A binder for this site on the Knr4/Smi1-like domain-containing protein of an unclassified Chryseobacterium had to satisfy two kinds of chemistry at once. Acidic side chains on the target's helices lay beside aromatic and aliphatic ones, many of them in loops. Burying a nonpolar surface is generally favorable, but covering a carboxylate takes away its water and is costly unless a partner is supplied.

The target sequence was: MKKVIFINKGLNNEDIKAVKCVDDKYMLLSYFVGQFRFLDDIQEVIDDLENVKNGLQTWGDIIYPLGNNWDIGYGNGSLDVENNVAYFLTGNKYNKSFKIPIQEFIDIMKDWKVFMT

The starting design, a helical minibinder of 89 residues, was: MSEKVREEYEKLYEKLERFTRIRLRAFMTPEEVEENKEYYIVEYVLDIIVEVLEPILTEEDKEEIREEGRERMLEALDEVIEEIREHEQ

Predicted structure:
């Protein structure tokens, strides 16, 4: 079962594409994926995750100098990647923490890139 | 500037530029991003500096660091970028 779906919210001839979680517990995943509105930004994230998966870079190398985590939505949560697992960590009481395998995360980002093409 | 320092600066600049670009693209056109991103890269560096020093800073210190730091960093950034481009020729 997919954790997010991609929707087109176009209004008045505008093509507005967004990411929606299928269950509220995956809200941080939808926020993270959906923040990338440009294909080059999406591809850079895919490349980062593949480099981490393949041992070519650490997550620390990816997010330097921002500290230990990639912030999601200014305090809603953060993303940490360790041991080929992506940890989505809540920063408030409205979101939930969860984890997904890094390959699933890569696949979601690739599907988002295709949808945004 | 030494080769080692130049390499580390370029790596840091690329990272700061990337994260700044991602943030600005949420509410600016591509042209506006390119026109404004150096200003916001400097603001990002100042945020980091203020955060690191926060335990010893008053609010007045924070404002002084941001005002003086912004001008000096924008000027220094332009000088370093120009030097790097000349070196690559």
């Amino acid at each position: 079962m997919k954790k997010v779906i991609f929707i087109n919210k176009g209004l008045n001839n505008e093509d507005i594409k967004a990411v929606k979680c299928v269950d509220d517990k995956y809200m941080l995943l939808s926020y993270f994926v959906g923040q990338f509105r440009f294909l080059d930004d999406i591809q850079e994230v895919i490349d980062d995750l593949e480099n981490v998966k393949n041992g070519l870079q650490t997550w620390g190398d990816i997010i330097y100098p921002l500290g230990n985590n990639w912030d999601i939505g200014y305090g809603n949560g953060s993303l940490d990647v360790e041991n080929n697992v992506a940890y989505f960590l809540t920063g408030n009481k409205y979101n939930k923490s969860f984890k997904i395998p890094i390959q699933e995360f890569i696949d979601i980002m690739k599907d988002w890139k295709v949808f945004m093409t | 500037m030494s080769e080692k320092v130049r390499e580390e600066y370029e790596k840091l600049y690329e990272k700061l530029e990337r994260f700044t670009r991602i943030r600005l693209r949420a509410f600016m056109t591509p042209e506006e991003v390119e026109e404004n991103k150096e200003y916001y890269i400097v603001e990002y560096v100042l945020d980091i500096i203020v955060e690191v020093l926060e335990p010893i800073l008053t609010e007045e210190d924070k404002e002084e660091i941001r005002e003086e730091g912004r001008e000096r960093m924008l000027e220094a950034l332009d000088e370093v970028i120009e030097e790097i481009r000349e070196h690559e020729q």

All structures and changes in binding described here were predicted by computer, and none was measured experimentally.

At the outset, the binder's first helix made most of the contacts. Its R18, R21 and R25 formed salt bridges with the target's acids, while its L12, L16, F19 and I22 rested on nonpolar groups. Each trial altered the working design, the best one so far, and was judged against it.

The first trial combined R to E at position 25 with Y to R at position 44, and gave a poorer predicted binder. The binder's R25 had paired with the target's D40 and D41 and lain against F38, while the binder's Y44 had touched the target's L66. The variant could not be placed reliably. A glutamate facing two aspartates was a plausible cause, though neither replacement was tested alone.

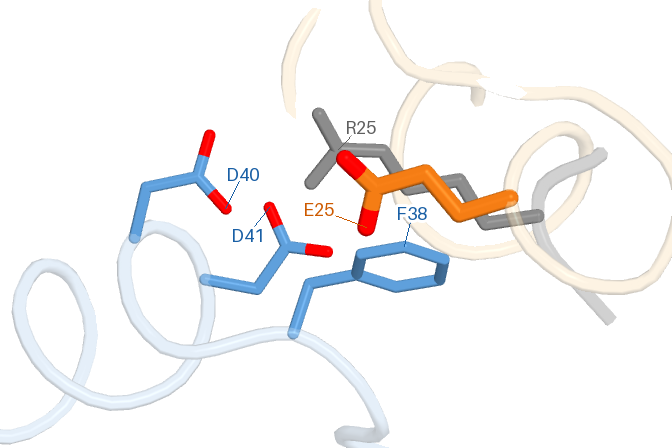
R to E at position 25, overlaid on the earlier pose near target F38, D40 and D41, with the old side chain gray, the new one orange and target residues blue. The close-ups each come from a single predicted structure, whose polar contacts are dashed; the description keeps to bonds found in a majority of the models.

Trial 2, K to R at position 15 with F to Y at position 19, was expected to hurt. The binder's K15 had hydrogen-bonded to the backbone of target D61 and I62, and its F19 had rested on target L66 and W70. No dependable pose emerged. Tyrosine may have brought a hydroxyl into nonpolar surroundings, but the bulkier arginine could also have been responsible.

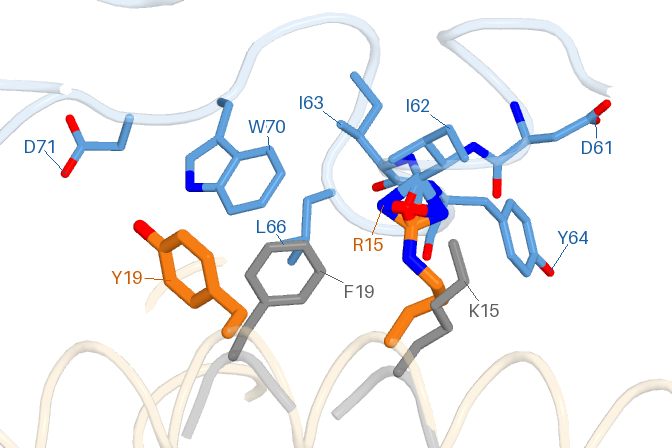
K to R at position 15 and F to Y at position 19, with target D61, I62, L66 and W70.

In trial 3, V to R at position 52 was predicted to make little difference. This valine, in the binder's second helix, had no consistent contact with the target, and the variant's pose was too uncertain to assign any to the arginine. The starting design was retained.

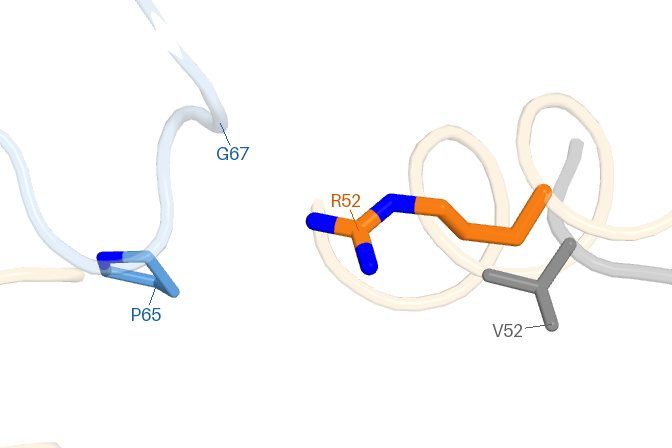
V to R at position 52, with target P65 and G67.

Trial 4 changed P to S at position 30 and produced a far better predicted binder, which became the working design. The proline, at the start of the second helix, had only grazed the target's F38, and the serine made no lasting contact. The binder's pose shifted, however: its L16 reached target L66, its I22 met target D41, and its R23 hydrogen-bonded to the backbone of target N69. Packing of binder R25 on target D41 and of binder Y44 on target L66 was lost. The benefit seemed indirect, perhaps because a less constrained backbone let the helices settle differently.

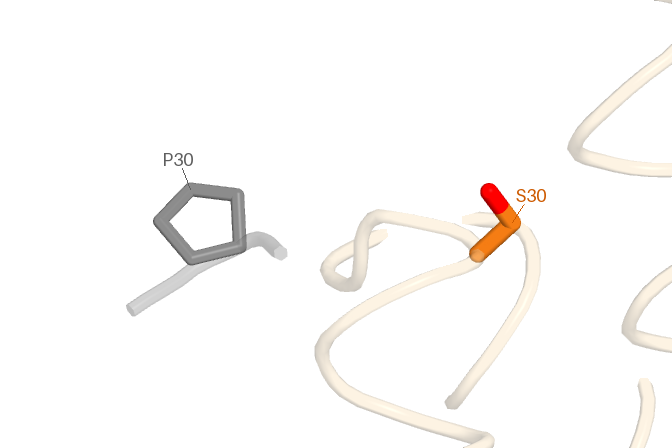
P to S at position 30, with the old binder overlaid on the new pose and no target residue near enough to draw.

F to L at position 27, in trial 5, was predicted to be very harmful. At the end of the binder's first helix, the phenylalanine had covered target Q35, G73 and Y74, whereas leucine only brushed Y74. Some packing appeared elsewhere, but the salt bridge from binder R18 to target D48 disappeared. A broad ring apparently spanned this patch in a way that a smaller, branched side chain could not.

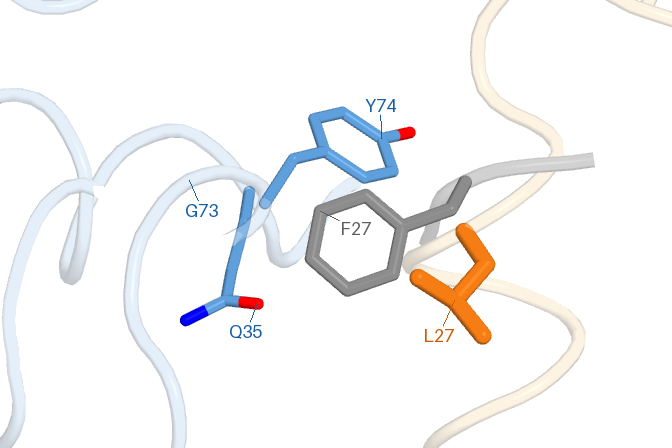
F to L at position 27, with target Q35, G73 and Y74.

Trial 6 returned to V to R at position 52, now alongside S30, and the replacement was expected to help. Valine had scarcely reached target Y64 and P65, but arginine lay against Y64 and hydrogen-bonded to the backbone of P65. The binder's K15 lost backbone hydrogen bonds, while its L12 and F19 gained packing. Added reach probably mattered, and the contrast with trial 3 suggested that its value depended on the pose. R52 joined the working design.

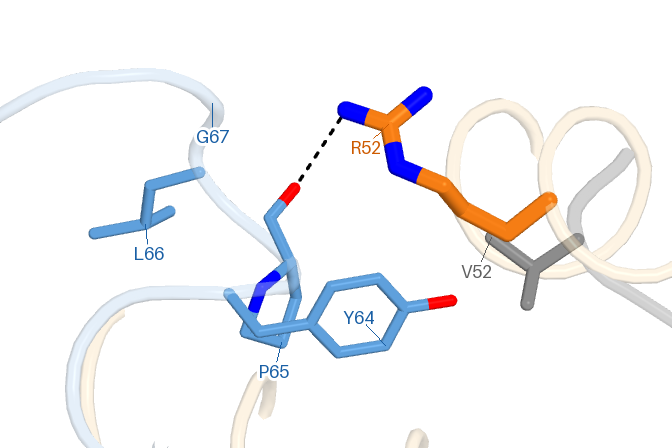
V to R at position 52, with target Y64, P65, L66 and G67.

Trial 7, L to M at position 12, was predicted to be harmless but offered no gain, so leucine stayed. Both side chains rested on the target's Y64 and P65, suggesting that this spot in the first helix accepted nonpolar groups of similar size.

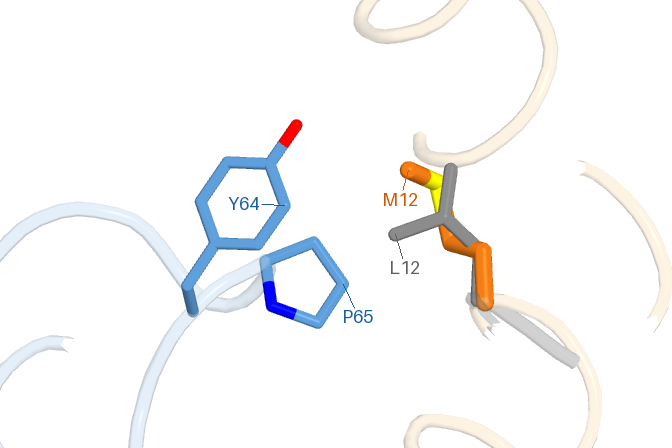
L to M at position 12, with target Y64 and P65.

A much poorer predicted binder came from trial 8, A to P at position 26. The alanine had sat against target Q35, with its backbone hydrogen-bonded to target R37. With proline, no credible pose was found. Proline lacks an amide hydrogen and strains a helix, so it may have distorted a stretch that approached the target closely.

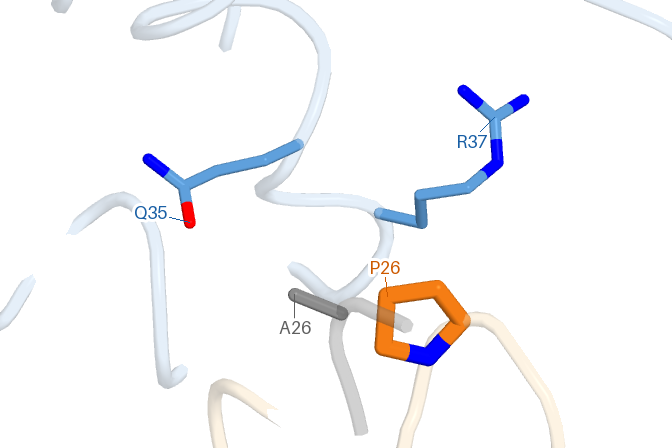
A to P at position 26, with target Q35 and R37.

Trial 9 paired R to F at position 18 with A to V at position 26, and was expected to hurt badly. The binder's R18 had bridged to target E44 and D48, which phenylalanine could not do. Valine also added a branch where alanine had fitted against target Q35. Either could explain why the complex was no longer modelled with confidence.

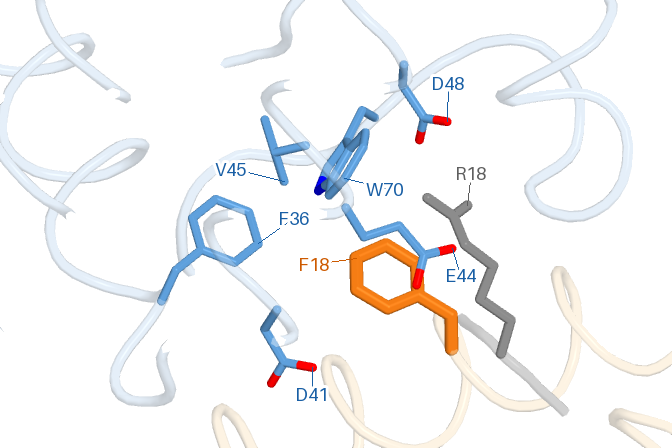
R to F at position 18, with target residues including E44, D48 and W70.

In trial 10, R to L at position 25 and M to W at position 28 were together predicted to be very harmful. Both original residues had hydrogen-bonded through their backbones to target R37, and the variant had no trustworthy pose. As in the first trial, target D40 and D41 were deprived of their arginine partner, although the bulky tryptophan in the binder's loop may have contributed.

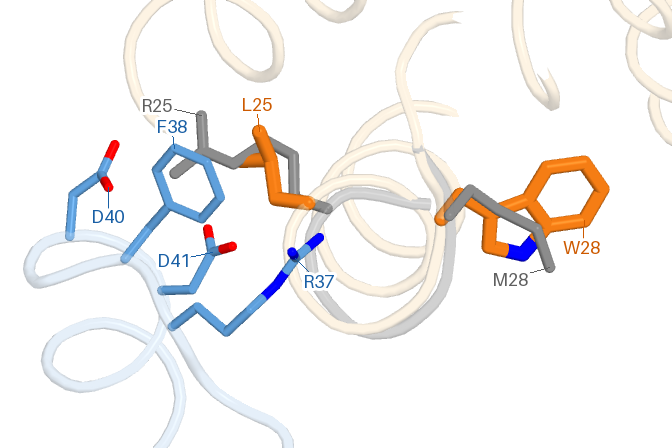
R to L at position 25 and M to W at position 28, overlaid on the earlier pose near target R37, F38, D40 and D41.

Trial 11 made a poorer predicted binder with F to W at position 19. Phenylalanine had nestled among target I62, I63, L66 and W70. Tryptophan kept most of these contacts and added a hydrogen bond to the I62 backbone, but lost I63, and binder I22 no longer packed against target D41. The new bond apparently did not compensate for an altered fit.

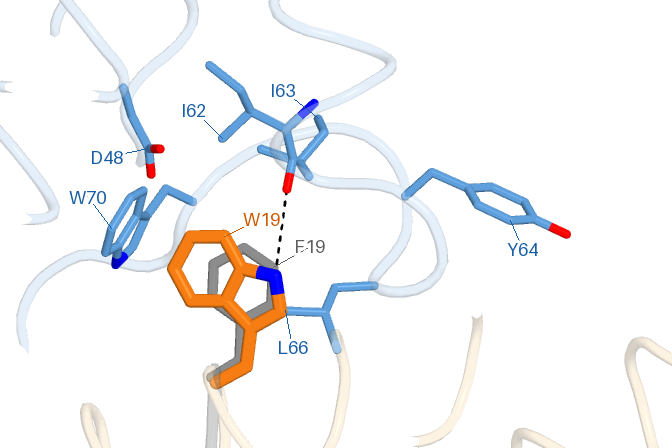
F to W at position 19, with target I62, I63, L66 and W70.

Trial 12 brought together A to R at position 26 and E to V at position 83, and predicted binding fell sharply. Arginine hydrogen-bonded to target Q35 and the I72 backbone, but alanine's backbone bond to target R37 was gone. In the binder's third helix, valine lost the glutamate's faint contact with target F38. A long side chain at position 26 may have unsettled the first helix, though the two effects were not separated.

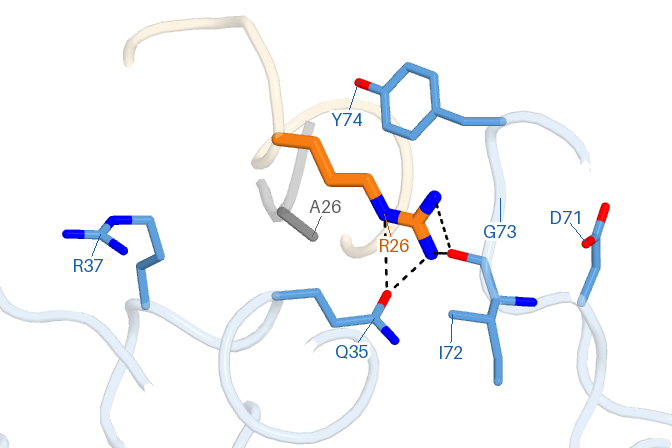
A to R at position 26, with target residues including Q35, R37 and I72.

H to D at position 87, in trial 13, was expected to hurt. Like the histidine, this aspartate in the third helix touched target F38, and it added a salt bridge to target R37. Meanwhile, the backbone hydrogen bond from binder M28 to that same arginine was lost. The new ion pair may have come at the expense of a more useful interaction.

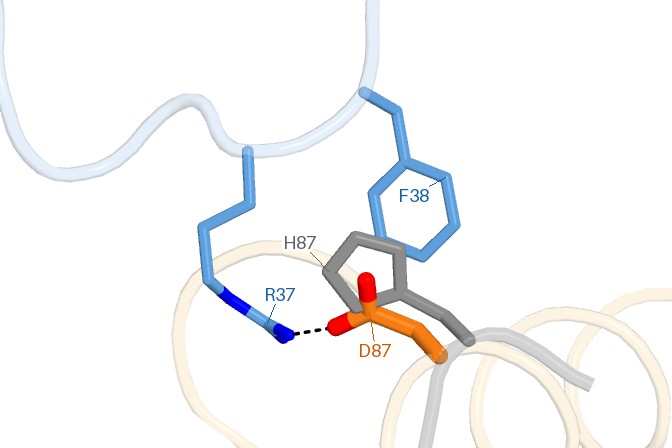
H to D at position 87, with target R37 and F38.

Trial 14 combined I to M at position 22 with R to L at position 52, yielding a better predicted binder. Methionine kept isoleucine's contacts with target F36 and D41 and extended to W70, plausibly because its flexible chain could reach between the aromatic rings. Leucine gave up arginine's backbone hydrogen bond and its contact with target Y64, and rested on P65. The binder's K15 regained hydrogen bonds to the backbone of target I62 and Y64. Neither replacement could be credited alone, and both entered the working design.

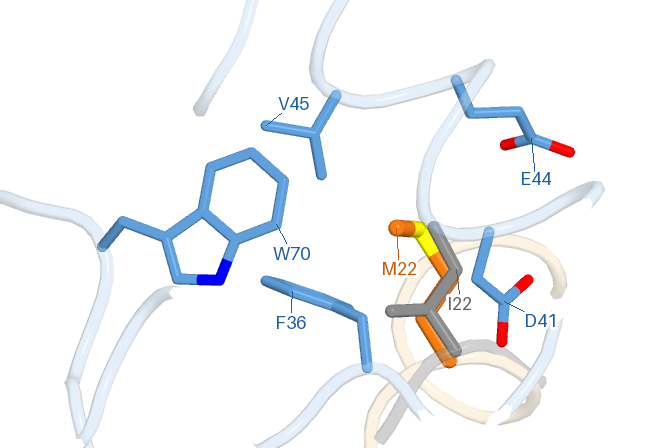
I to M at position 22, with target residues including F36, D41 and W70.

In trial 15, A to L at position 26 with F to G at position 27 was predicted to be highly damaging. Leucine added target F36 to the existing Q35 contact, but glycine left almost nothing of the ring's packing on target Q35 and Y74. The bond between binder M28 and target R37 also vanished. Loss of the ring fitted trial 5, although crowding at position 26 remained possible.

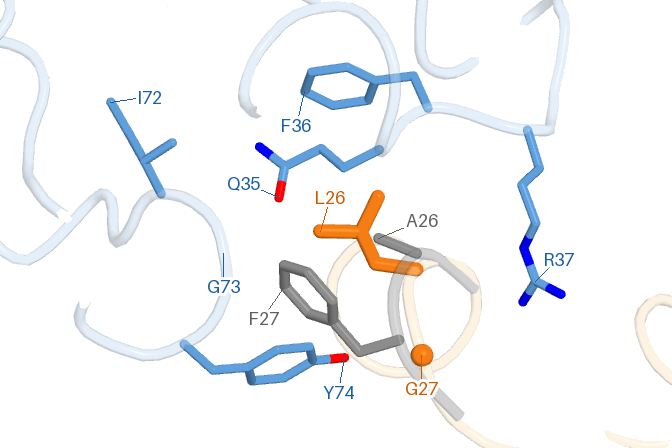
A to L at position 26 and F to G at position 27, with target Q35, F36, R37 and Y74.

Trial 16, L to A at position 16, gave a poorer predicted binder. Leucine had rested on target P65, while alanine touched L66 instead. The binder's K15 lost its bond to the target's I62 backbone, and its F27 lost contact with target Y74. Leucine's bulk may therefore have helped seat the whole helix.

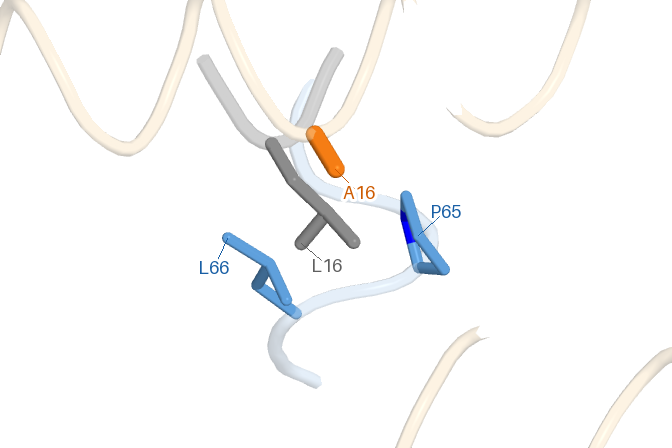
L to A at position 16, with target P65 and L66.

F to L at position 19 and F to P at position 27, in trial 17, were expected to hurt severely. One binder ring had lain among target I63, L66 and W70, and the other against target Q35 and Y74. Without them the pose was unresolved. Lost aromatic packing and a proline in the helix were both plausible causes.

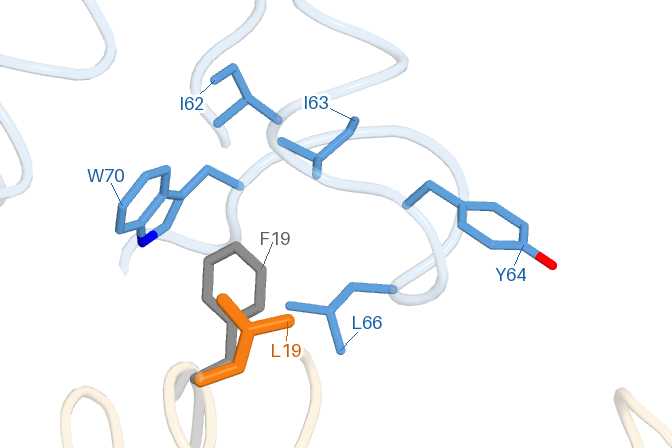
F to L at position 19, overlaid on the earlier pose near target I63, L66 and W70.

Trial 18 joined L to E at position 12 with M to K at position 22, and the result was a far poorer predicted binder. Glutamate abandoned leucine's packing on target Y64 and P65. Lysine kept methionine's contacts and formed a salt bridge with target E44, but binder R18 lost its bridge to target D48. Charge was probably ill suited to one or both of these largely nonpolar settings.

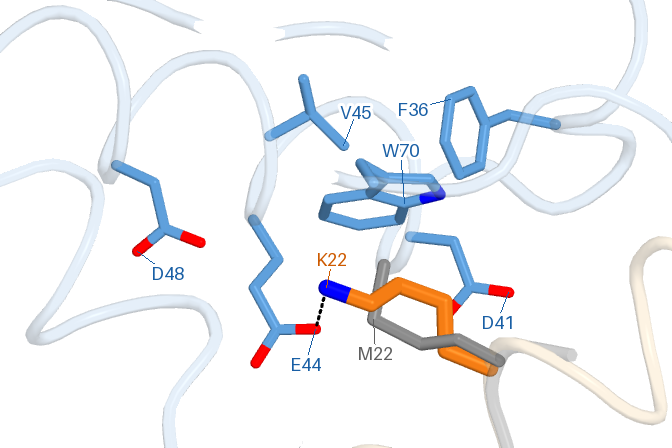
M to K at position 22, with target residues including F36, E44, D48 and W70.

The best design overall was that of trial 14, which differed from the start in carrying M22, S30 and L52. It was a far better predicted binder, and its interface was modelled with confidence.

Its sequence was: MSEKVREEYEKLYEKLERFTRMRLRAFMTSEEVEENKEYYIVEYVLDIIVELLEPILTEEDKEEIREEGRERMLEALDEVIEEIREHEQ

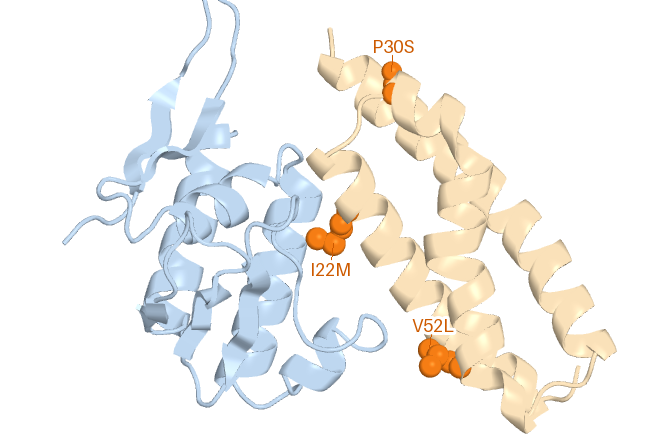
The final complex, with the target pale blue, the binder pale orange and side chains that differ from the start as orange spheres.

The predictions favored a helix that presented positive and nonpolar side chains, each to its own part of the target. Binder arginines at positions 18, 21 and 25 paired with target D40, D41, E44 and D48, though none was replaced alone, and binder K15 bonded to the backbone around target I62. Phenylalanine was preferred at position 19, against target I63, L66 and W70, and at position 27, against target Q35 and Y74. Leucines at positions 12, 16 and 52 covered the target's Y64 and P65 region, with methionine equally acceptable at 12. The best design also had methionine at 22 beside target F36 and W70, a small alanine at 26, histidine at 87 against target R37 and F38, and serine in place of proline at 30.

The predictions argued against shrinking the side chains at 16 or 27, enlarging the ring at 19, or putting proline at 26. Less directly, they discouraged removing the arginines, adding bulk at 26, or placing charges at 12 and 22. A new hydrogen bond or salt bridge was no assurance of better predicted binding when existing contacts were lost along with it.